Mutations at a Nanobody Interface with TusD

The surface covered by the nanobody lay on TusD, a sulfurtransferase complex subunit from Buchnera aphidicola. It spanned helices, strands and loops, with nonpolar side chains interspersed among charged ones.

Target sequence: MKFTIIVSSGIEKQGLISAYLFSYHLLKLKHKLIGVFFYSEGVLNSNSMILKKEKKLDVICKWEFLSNKFHFPLHICSNAGLRKGILSNVDAGILGFQEGNLRNSFQYSGLSEWFALVSKCDRMIHF

Starting nanobody: QVQLQESGGGLVQAGGSLRLSCAASGRTFSIKSMGWFRQAPGKEREFVAAVIWSSGTTYYADSVKGRFTISRDNAKNTVFLQMNSLKPEDTAVYYCAGAFTRGYTDDPDYYFYWGKGTQVTVSS

Folding the sequences together gives this model.
């Protein structure tokens, strides 16, 4: 079964942790995770400048490890990202900043990528 | 939107060669890998070859390894499939496809952009 996971939950919210655990278990059950799409408040999770004092609370590092191990993309809504201050290095340069703050494991995505994921998946789960 | 256009198919004698091209246009920056798949009549679509866009790393199905070569031209957003020593069993419609990931390169479920296909017919 092909899954798309949508994350709108912001930093330190239970929805982010629940989405991670659900994704971990569906992969353990040999389902296909074809993408994870962060939008709304969820885009804030891609900020590379968030300081984590305890490593066990760093859910985003767990997401990045899982994404790298199981090769599913982490999409971030570009419009929501820009509105909430999440910039790629390219966009940061265009806007006159020295560097961006988008974590390297995330990729900017828009409606084209959203529609591709939604039309291909068997189940879409929103957290 | 990304659009993929295949070319270079046709009729060829067994033992011959063909070179397929796939030009990608539109918002291609989200594509991390490109692949070739093929489908013979009455059969499931099968993996042929893939290339990772950033690194140039290649993957091949066992049935074509040593005979087919996938390559890319980043400047032209184009992927090529050089097919040598062609056999009648290589007869199929060949599809170019694009994926958002560098993994699962042999799994069509991870490819989201597909061309319309080009016919390759290998006569005995």
């Amino acid at each position: 079964m092909k899954f798309t996971i949508i994350v709108s939950s912001g930093i330190e919210k239970q929805g982010l942790i629940s989405a991670y655990l659900f994704s971990y278990h569906l992969l353990k059950l040999k389902h296909k995770l074809i993408g994870v799409f962060f939008y709304s408040e969820g885009v804030l999770n891609s900020n590379s400048m968030i300081l984590k004092k305890e490593k066990k609370l760093d859910v985003i590092c767990k997401w990045e490890f899982l994404s790298n191990k199981f090769h599913f993309p982490l999409h971030i809504c570009s419009n929501a990202g820009l509105r909430k201050g999440i910039l790629s290095n390219v966009d940061a340069g265009i806007l006159g900043f020295q560097e961006g703050n988008l974590r390297n494991s995330f990729q900017y995505s828009g409606l084209s990528e959203w529609f591709a994921l939604v039309s291909k998946c068997d189940r879409m789960i929103h957290f | 939107q990304v659009q993929l256009q295949e070319s270079g198919g046709g009729l060829v004698q067994a033992g011959g060669s063909l070179r397929l091209s796939c030009a990608a246009s539109g918002r291609t920056f989200s594509i991390k890998s490109m692949g070739w798949f093929r489908q013979a009549p009455g059969k499931e679509r099968e993996f042929v070859a893939a290339v990772i866009w950033s690194s140039g790393t290649t993957y091949y199905a066992d049935s074509v390894k040593g005979r087919f070569t996938i390559s890319r031209d980043n400047a032209k957003n184009t992927v090529f499939l050089q097919m040598n020593s062609l056999k009648p069993e290589d007869t199929a419609v060949y599809y170019c496809a694009g994926a958002f990931t560098r993994g699962y390169t042999d799994d069509p479920d991870y490819y989201f952009y597909w061309g319309k296909g080009t016919q390759v017919t290998v006569s005995s």

Residues were numbered sequentially along each chain, without an antibody numbering scheme. All structures were computed, and each effect came from comparing predicted interfaces rather than from measurement. Each design was made from, and compared with, the best so far, termed the incumbent.

1. Weaker binding was computed for R to N at position 27, F to H at position 100 and Y to E at position 104 together. In the incumbent, CDR1 residue R27 formed a salt bridge with target E113. In CDR3, F100 rested on target P73, H75, E113 and A116, and Y104 on target H71. The variant could not be placed reliably, and no single mutation could be blamed.

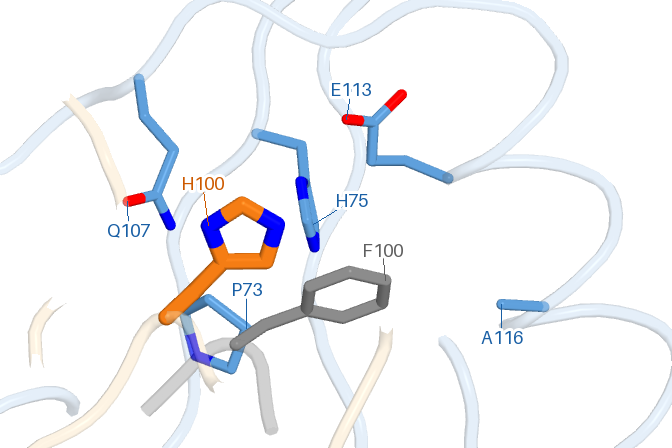
F to H at position 100 near target P73, H75, E113 and A116, with the old side chain gray, the new one orange and target residues blue. Throughout, dashed lines are the polar contacts of just the one model drawn; the text goes by what most predictions agree on, which may be fewer bonds.

2. With Y to D at position 110, affinity was estimated to be lower than the incumbent's. The CDR3 tyrosine had lain against target K32 and I34. No dependable binding arrangement emerged, but a short, charged aspartate was presumably a poor cover for their hydrocarbon surfaces.

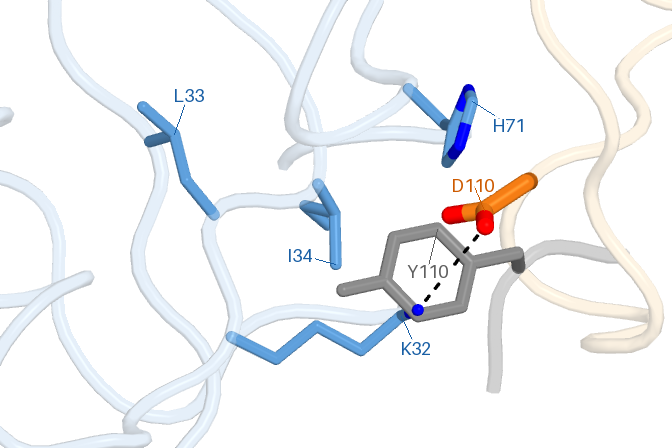
Y to D at position 110, with target K32, L33, I34 and H71.

3. Carrying S to V at position 30, T to S at position 101 and Y to T at position 104, the binder formed a much stronger predicted interaction and became the incumbent. V30 in CDR1 kept contact with target E113 without serine's hydrogen bond, S101 retained a hydrogen bond to the target H71 backbone, and T104 only grazed H71. Binder K32 now met target Q107, and binder R102 bonded to the target N104 backbone, while hydrogen bonds from binder P108 and Y113 disappeared. The gain could not be assigned to any one mutation.

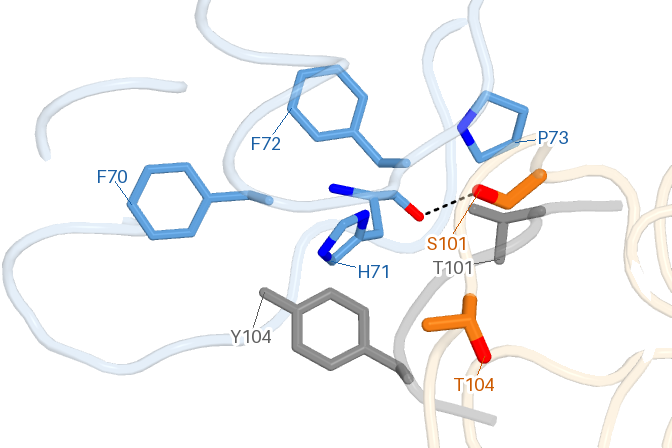
T to S at position 101 and Y to T at position 104, with target F70, H71, F72 and P73.

4. For V to I at position 30, the computed result was much weaker binding. Both side chains lay against target E113, so the contacts did not explain the loss.

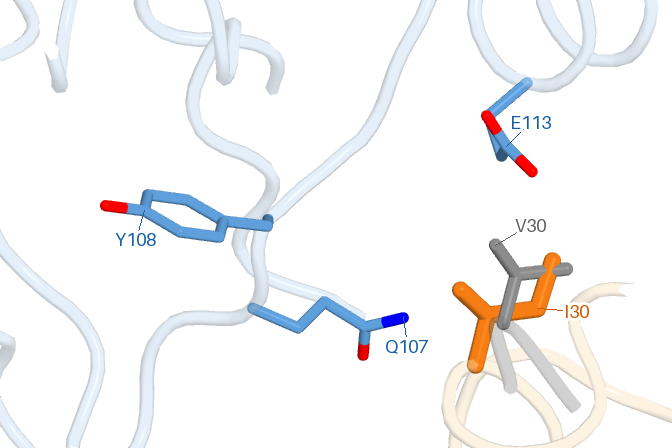
V to I at position 30, with target Q107, Y108 and E113.

5. The variant with T to N at position 104 had a higher estimated affinity and replaced the incumbent. Where threonine had only brushed target H71, asparagine hydrogen-bonded to the backbone of target F70 and H71, its longer amide side chain probably supplying the necessary reach. Binder F100 also gained contact with target L117, although S101 and R102 lost their hydrogen bonds to the target backbone.

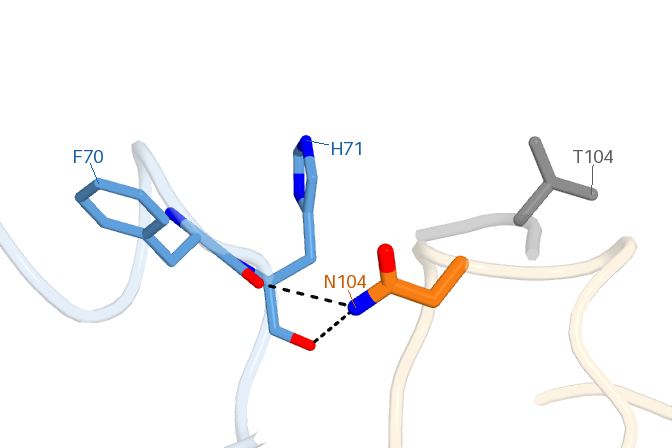
T to N at position 104 beside target F70 and H71, with the old binder laid onto the new pose.

6. Bearing D to N at position 109, Y to R at position 110 and F to L at position 112, the binder made a far weaker modelled interaction. These CDR3 positions had provided a salt bridge to target K32 and nonpolar contact with target I34, A116, L117 and K120. The variant's placement was uncertain, though replacing an acid and adding a base plausibly disfavored this lysine-rich surface.

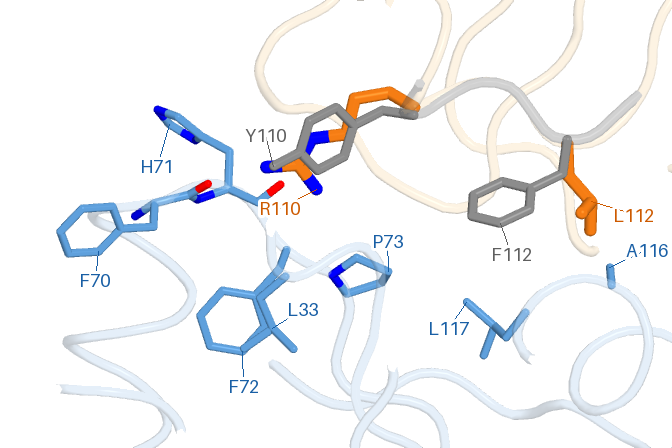
F to L at position 112 and Y to R at position 110, laid onto the earlier pose near target L33, H71, A116 and L117.

7. Much weaker binding was computed for D to A at position 109. Aspartate had touched target K2 and K32, forming a salt bridge with the latter, whereas alanine reached only K2. The backbone hydrogen bond from binder F100 to target Q107 also vanished. This single mutation suggested that the charge pair mattered.

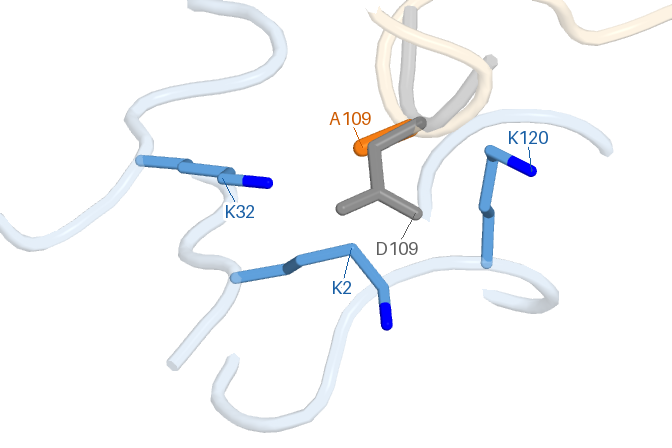
D to A at position 109, with target K2, K32 and K120.

8. With F to L at position 100, estimated affinity fell far below the incumbent's. The ring had spanned target P73, H75, E113, A116 and L117, whereas leucine merely skimmed part of this patch. Binder V30, K32 and D109 also lost packing contacts, although Y113 gained a hydrogen bond to target E113. Hydrophobicity alone apparently could not replace the flat aromatic shape.

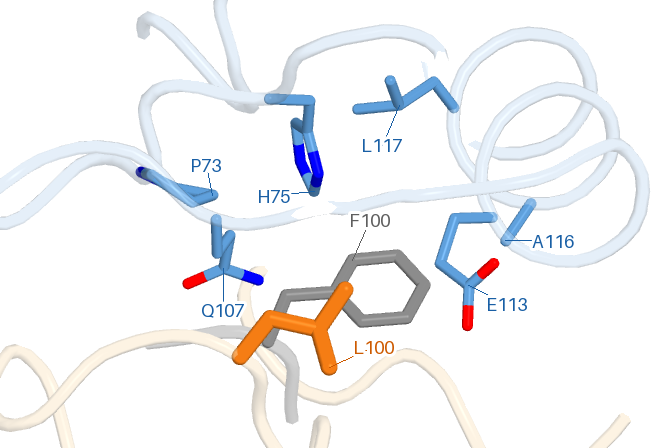
F to L at position 100, with target P73, H75, Q107, E113, A116 and L117.

9. Carrying R to K at position 27, the binder formed a weaker predicted interaction. The salt bridge with target E113 persisted, so the contacts left the difference unexplained. Arginine's broad guanidinium group may have engaged the carboxylate better.

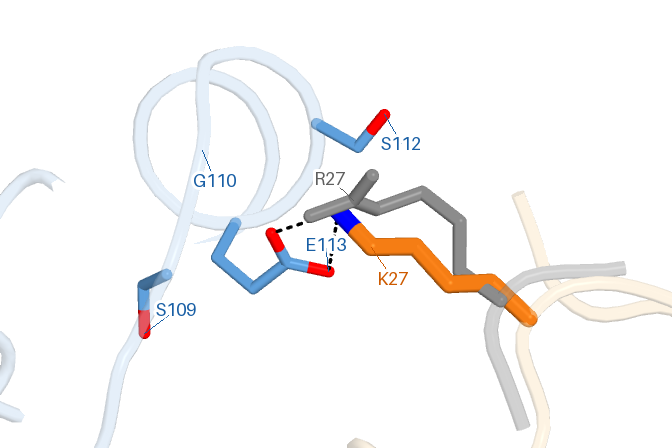
R to K at position 27, with target S109, G110, S112 and E113.

10. For G to D at position 103, Y to I at position 110 and F to L at position 112, computed binding was much weaker. Glycine had sat at the edge of target H71, and both aromatic rings had covered target I34. Without a trustworthy model of the complex, the added charge could not be separated from the lost rings.

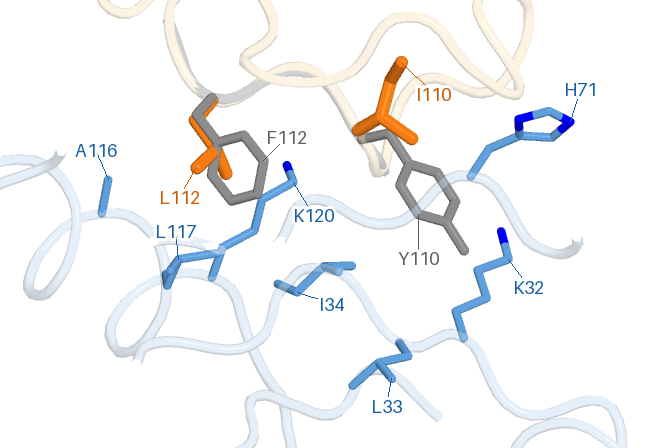
F to L at position 112 and Y to I at position 110, laid onto the earlier pose near target K32, I34, A116 and L117.

11. The variant with Y to N at position 113 had a lower estimated affinity than the incumbent. This CDR3 tyrosine had lightly touched target S112, E113 and A116. Asparagine made no consistent contact, and binder F100 lost touch with target L117, suggesting that the peripheral ring helped seat the loop.

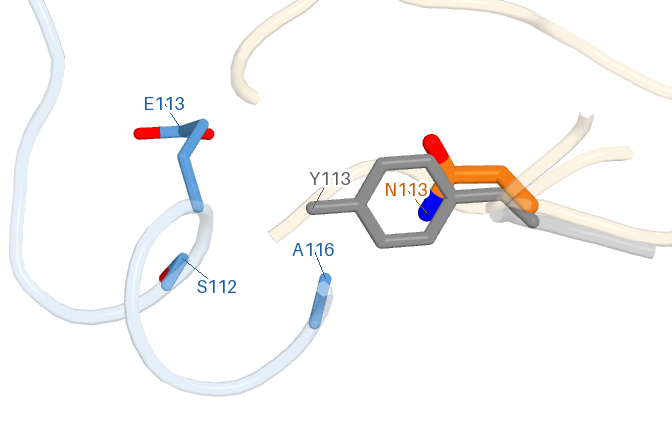
Y to N at position 113, with target S112, E113 and A116.

12. Bearing D to Y at position 109, the binder made a far weaker modelled interaction. No reliable placement was found. Like alanine, tyrosine could not form the salt bridge with target K32, which supported a preference for negative charge here.

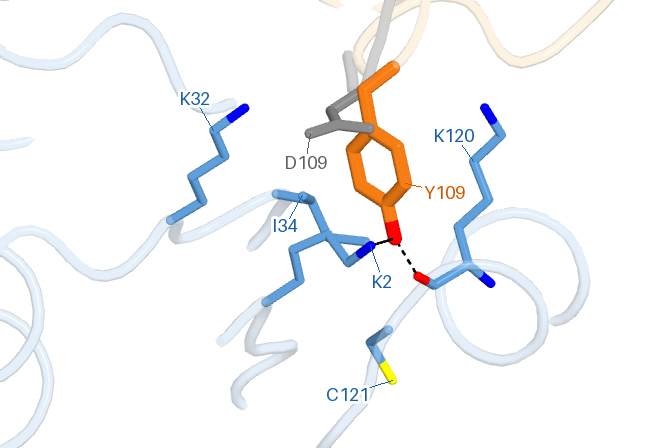
D to Y at position 109, with target K2, K32, I34 and K120.

13. Much weaker binding was computed for F to Y at position 100, S to G at position 101 and N to Y at position 104. These mutations added a hydroxyl to the central ring, removed a side chain near target P73, and replaced the amide bonded to target F70 and H71. The complex was too uncertain to distinguish their effects.

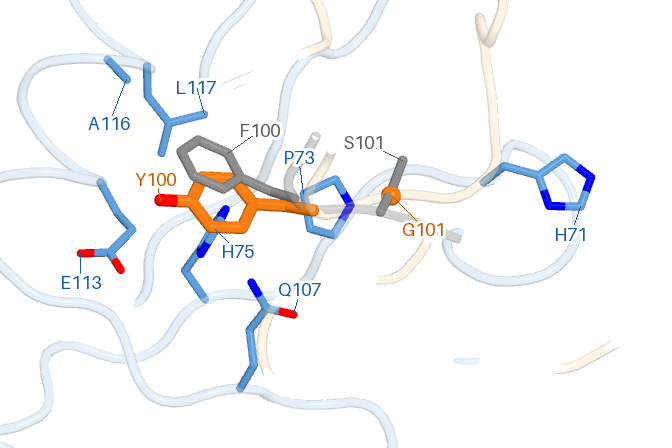
F to Y at position 100 and S to G at position 101, with target H71, P73, H75 and E113.

14. With S to T at position 101, Y to V at position 110 and F to A at position 112, affinity was estimated to be far lower. The first mutation restored the starting residue, while the others shrank side chains over target I34. Lost nonpolar coverage was a possible cause, but no credible arrangement was available to check it.

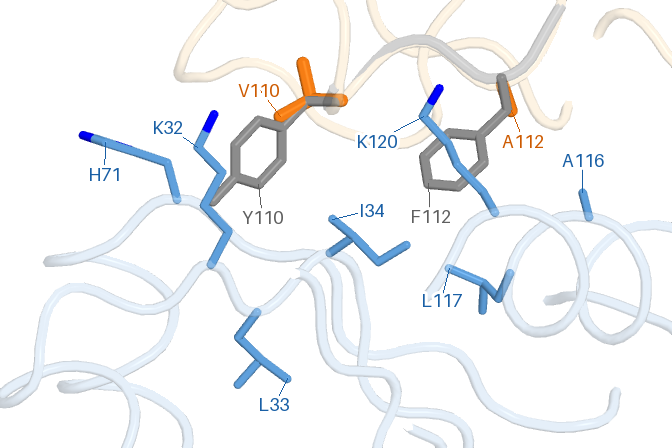
F to A at position 112 and Y to V at position 110, laid onto the earlier pose near target K32, I34, A116 and L117.

15. Carrying K to Q at position 32, F to D at position 100 and G to E at position 103, the binder formed a much weaker predicted interaction. Binder K32 in CDR1 had rested against target Q107. The variant's position remained unresolved, though an aspartate replacing the ring would probably have been unfavorable beside target E113.

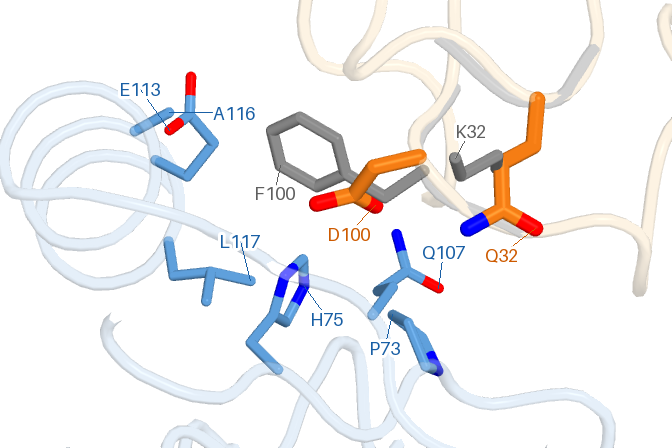
F to D at position 100 and K to Q at position 32, laid onto the earlier pose near target P73, H75, Q107 and E113.

16. For F to A at position 100, the computed result was weaker binding. Alanine retained only the contact with target P73, and binder V30, K32 and D109 again lost packing. New contacts from binder Q1, Y110 and F112, to target S112, L33 and E113 respectively, may explain why the penalty was smaller than with leucine.

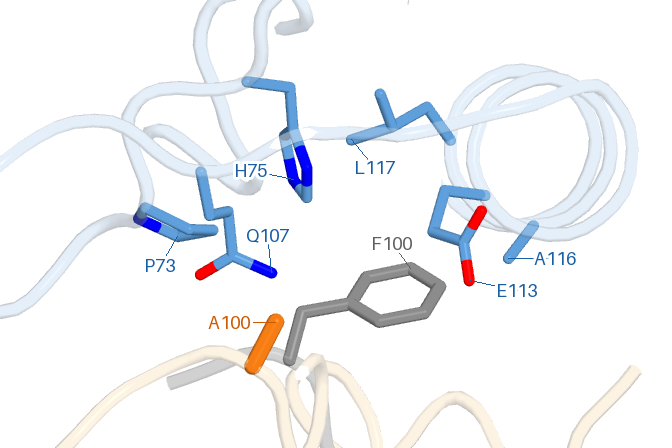
F to A at position 100, with target P73, H75, Q107, E113, A116 and L117.

17. The variant with F to V at position 112 had an estimated affinity close to that of the incumbent, which was retained. Valine kept contact with target A116 and K120 but not I34 or L117, and binder F100 lost its backbone hydrogen bond. Hydrogen bonds from binder S101 and P108 returned and Y113 settled against target A116, perhaps compensating. The ring at position 112 thus appeared dispensable on its own.

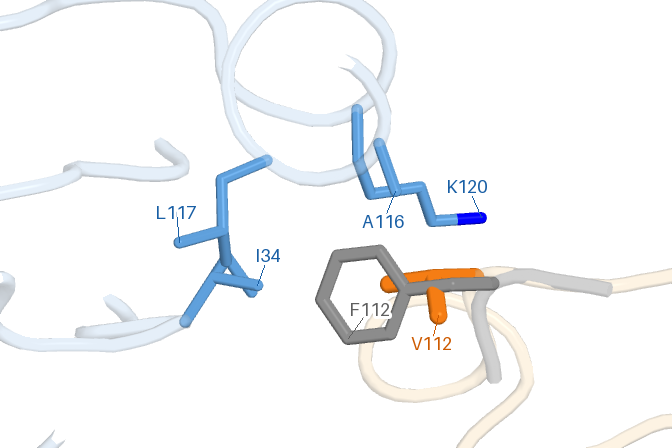
F to V at position 112, with target I34, A116, L117 and K120.

18. Bearing F to Q at position 100, D to T at position 107 and D to N at position 109, the binder made a far weaker modelled interaction and could not be positioned with confidence. The central ring and both aspartates paired with target K32 were removed together, so the contribution of binder D107 was not isolated.

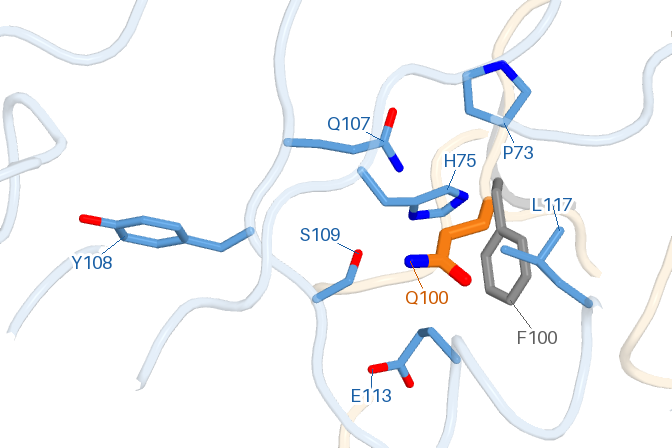
F to Q at position 100, laid onto the earlier pose near target P73, H75, Q107, E113 and L117.

The best overall was design 5, which carried V30, S101 and N104. Its predicted binding was much stronger than that of the starting nanobody, and its interface was modelled with moderate confidence.

Final nanobody: QVQLQESGGGLVQAGGSLRLSCAASGRTFVIKSMGWFRQAPGKEREFVAAVIWSSGTTYYADSVKGRFTISRDNAKNTVFLQMNSLKPEDTAVYYCAGAFSRGNTDDPDYYFYWGKGTQVTVSS

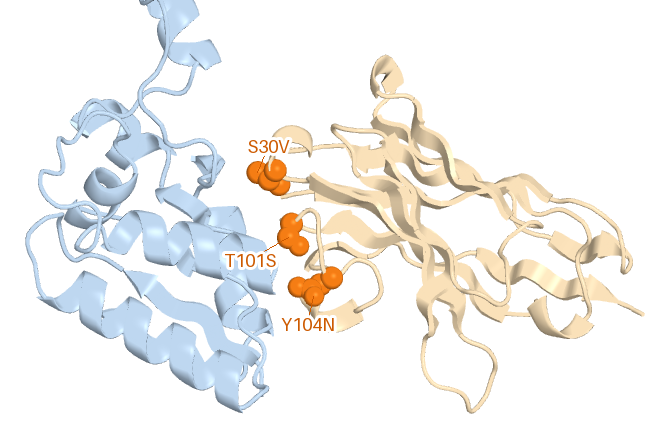
The final complex, with the target pale blue, the binder pale orange and side chains differing from the start as orange spheres.

The predictions favored an interface carried mainly by CDR3. This comprised phenylalanine at position 100 over target P73, H75, E113, A116 and L117, asparagine at 104 bonding to the target F70 and H71 backbone, and aspartate at 109 paired with target K32, which binder D107 also engaged. Tyrosine was preferred at 110, against target K32 and I34, and at the peripheral position 113, while 112 accepted either phenylalanine or the smaller nonpolar valine. In CDR1, the predictions favored arginine at 27 and valine at 30, both facing target E113. They argued against losing the ring at 100 or the charge at 109, against aspartate at 110, and against even the conservative mutations to lysine at 27 and isoleucine at 30.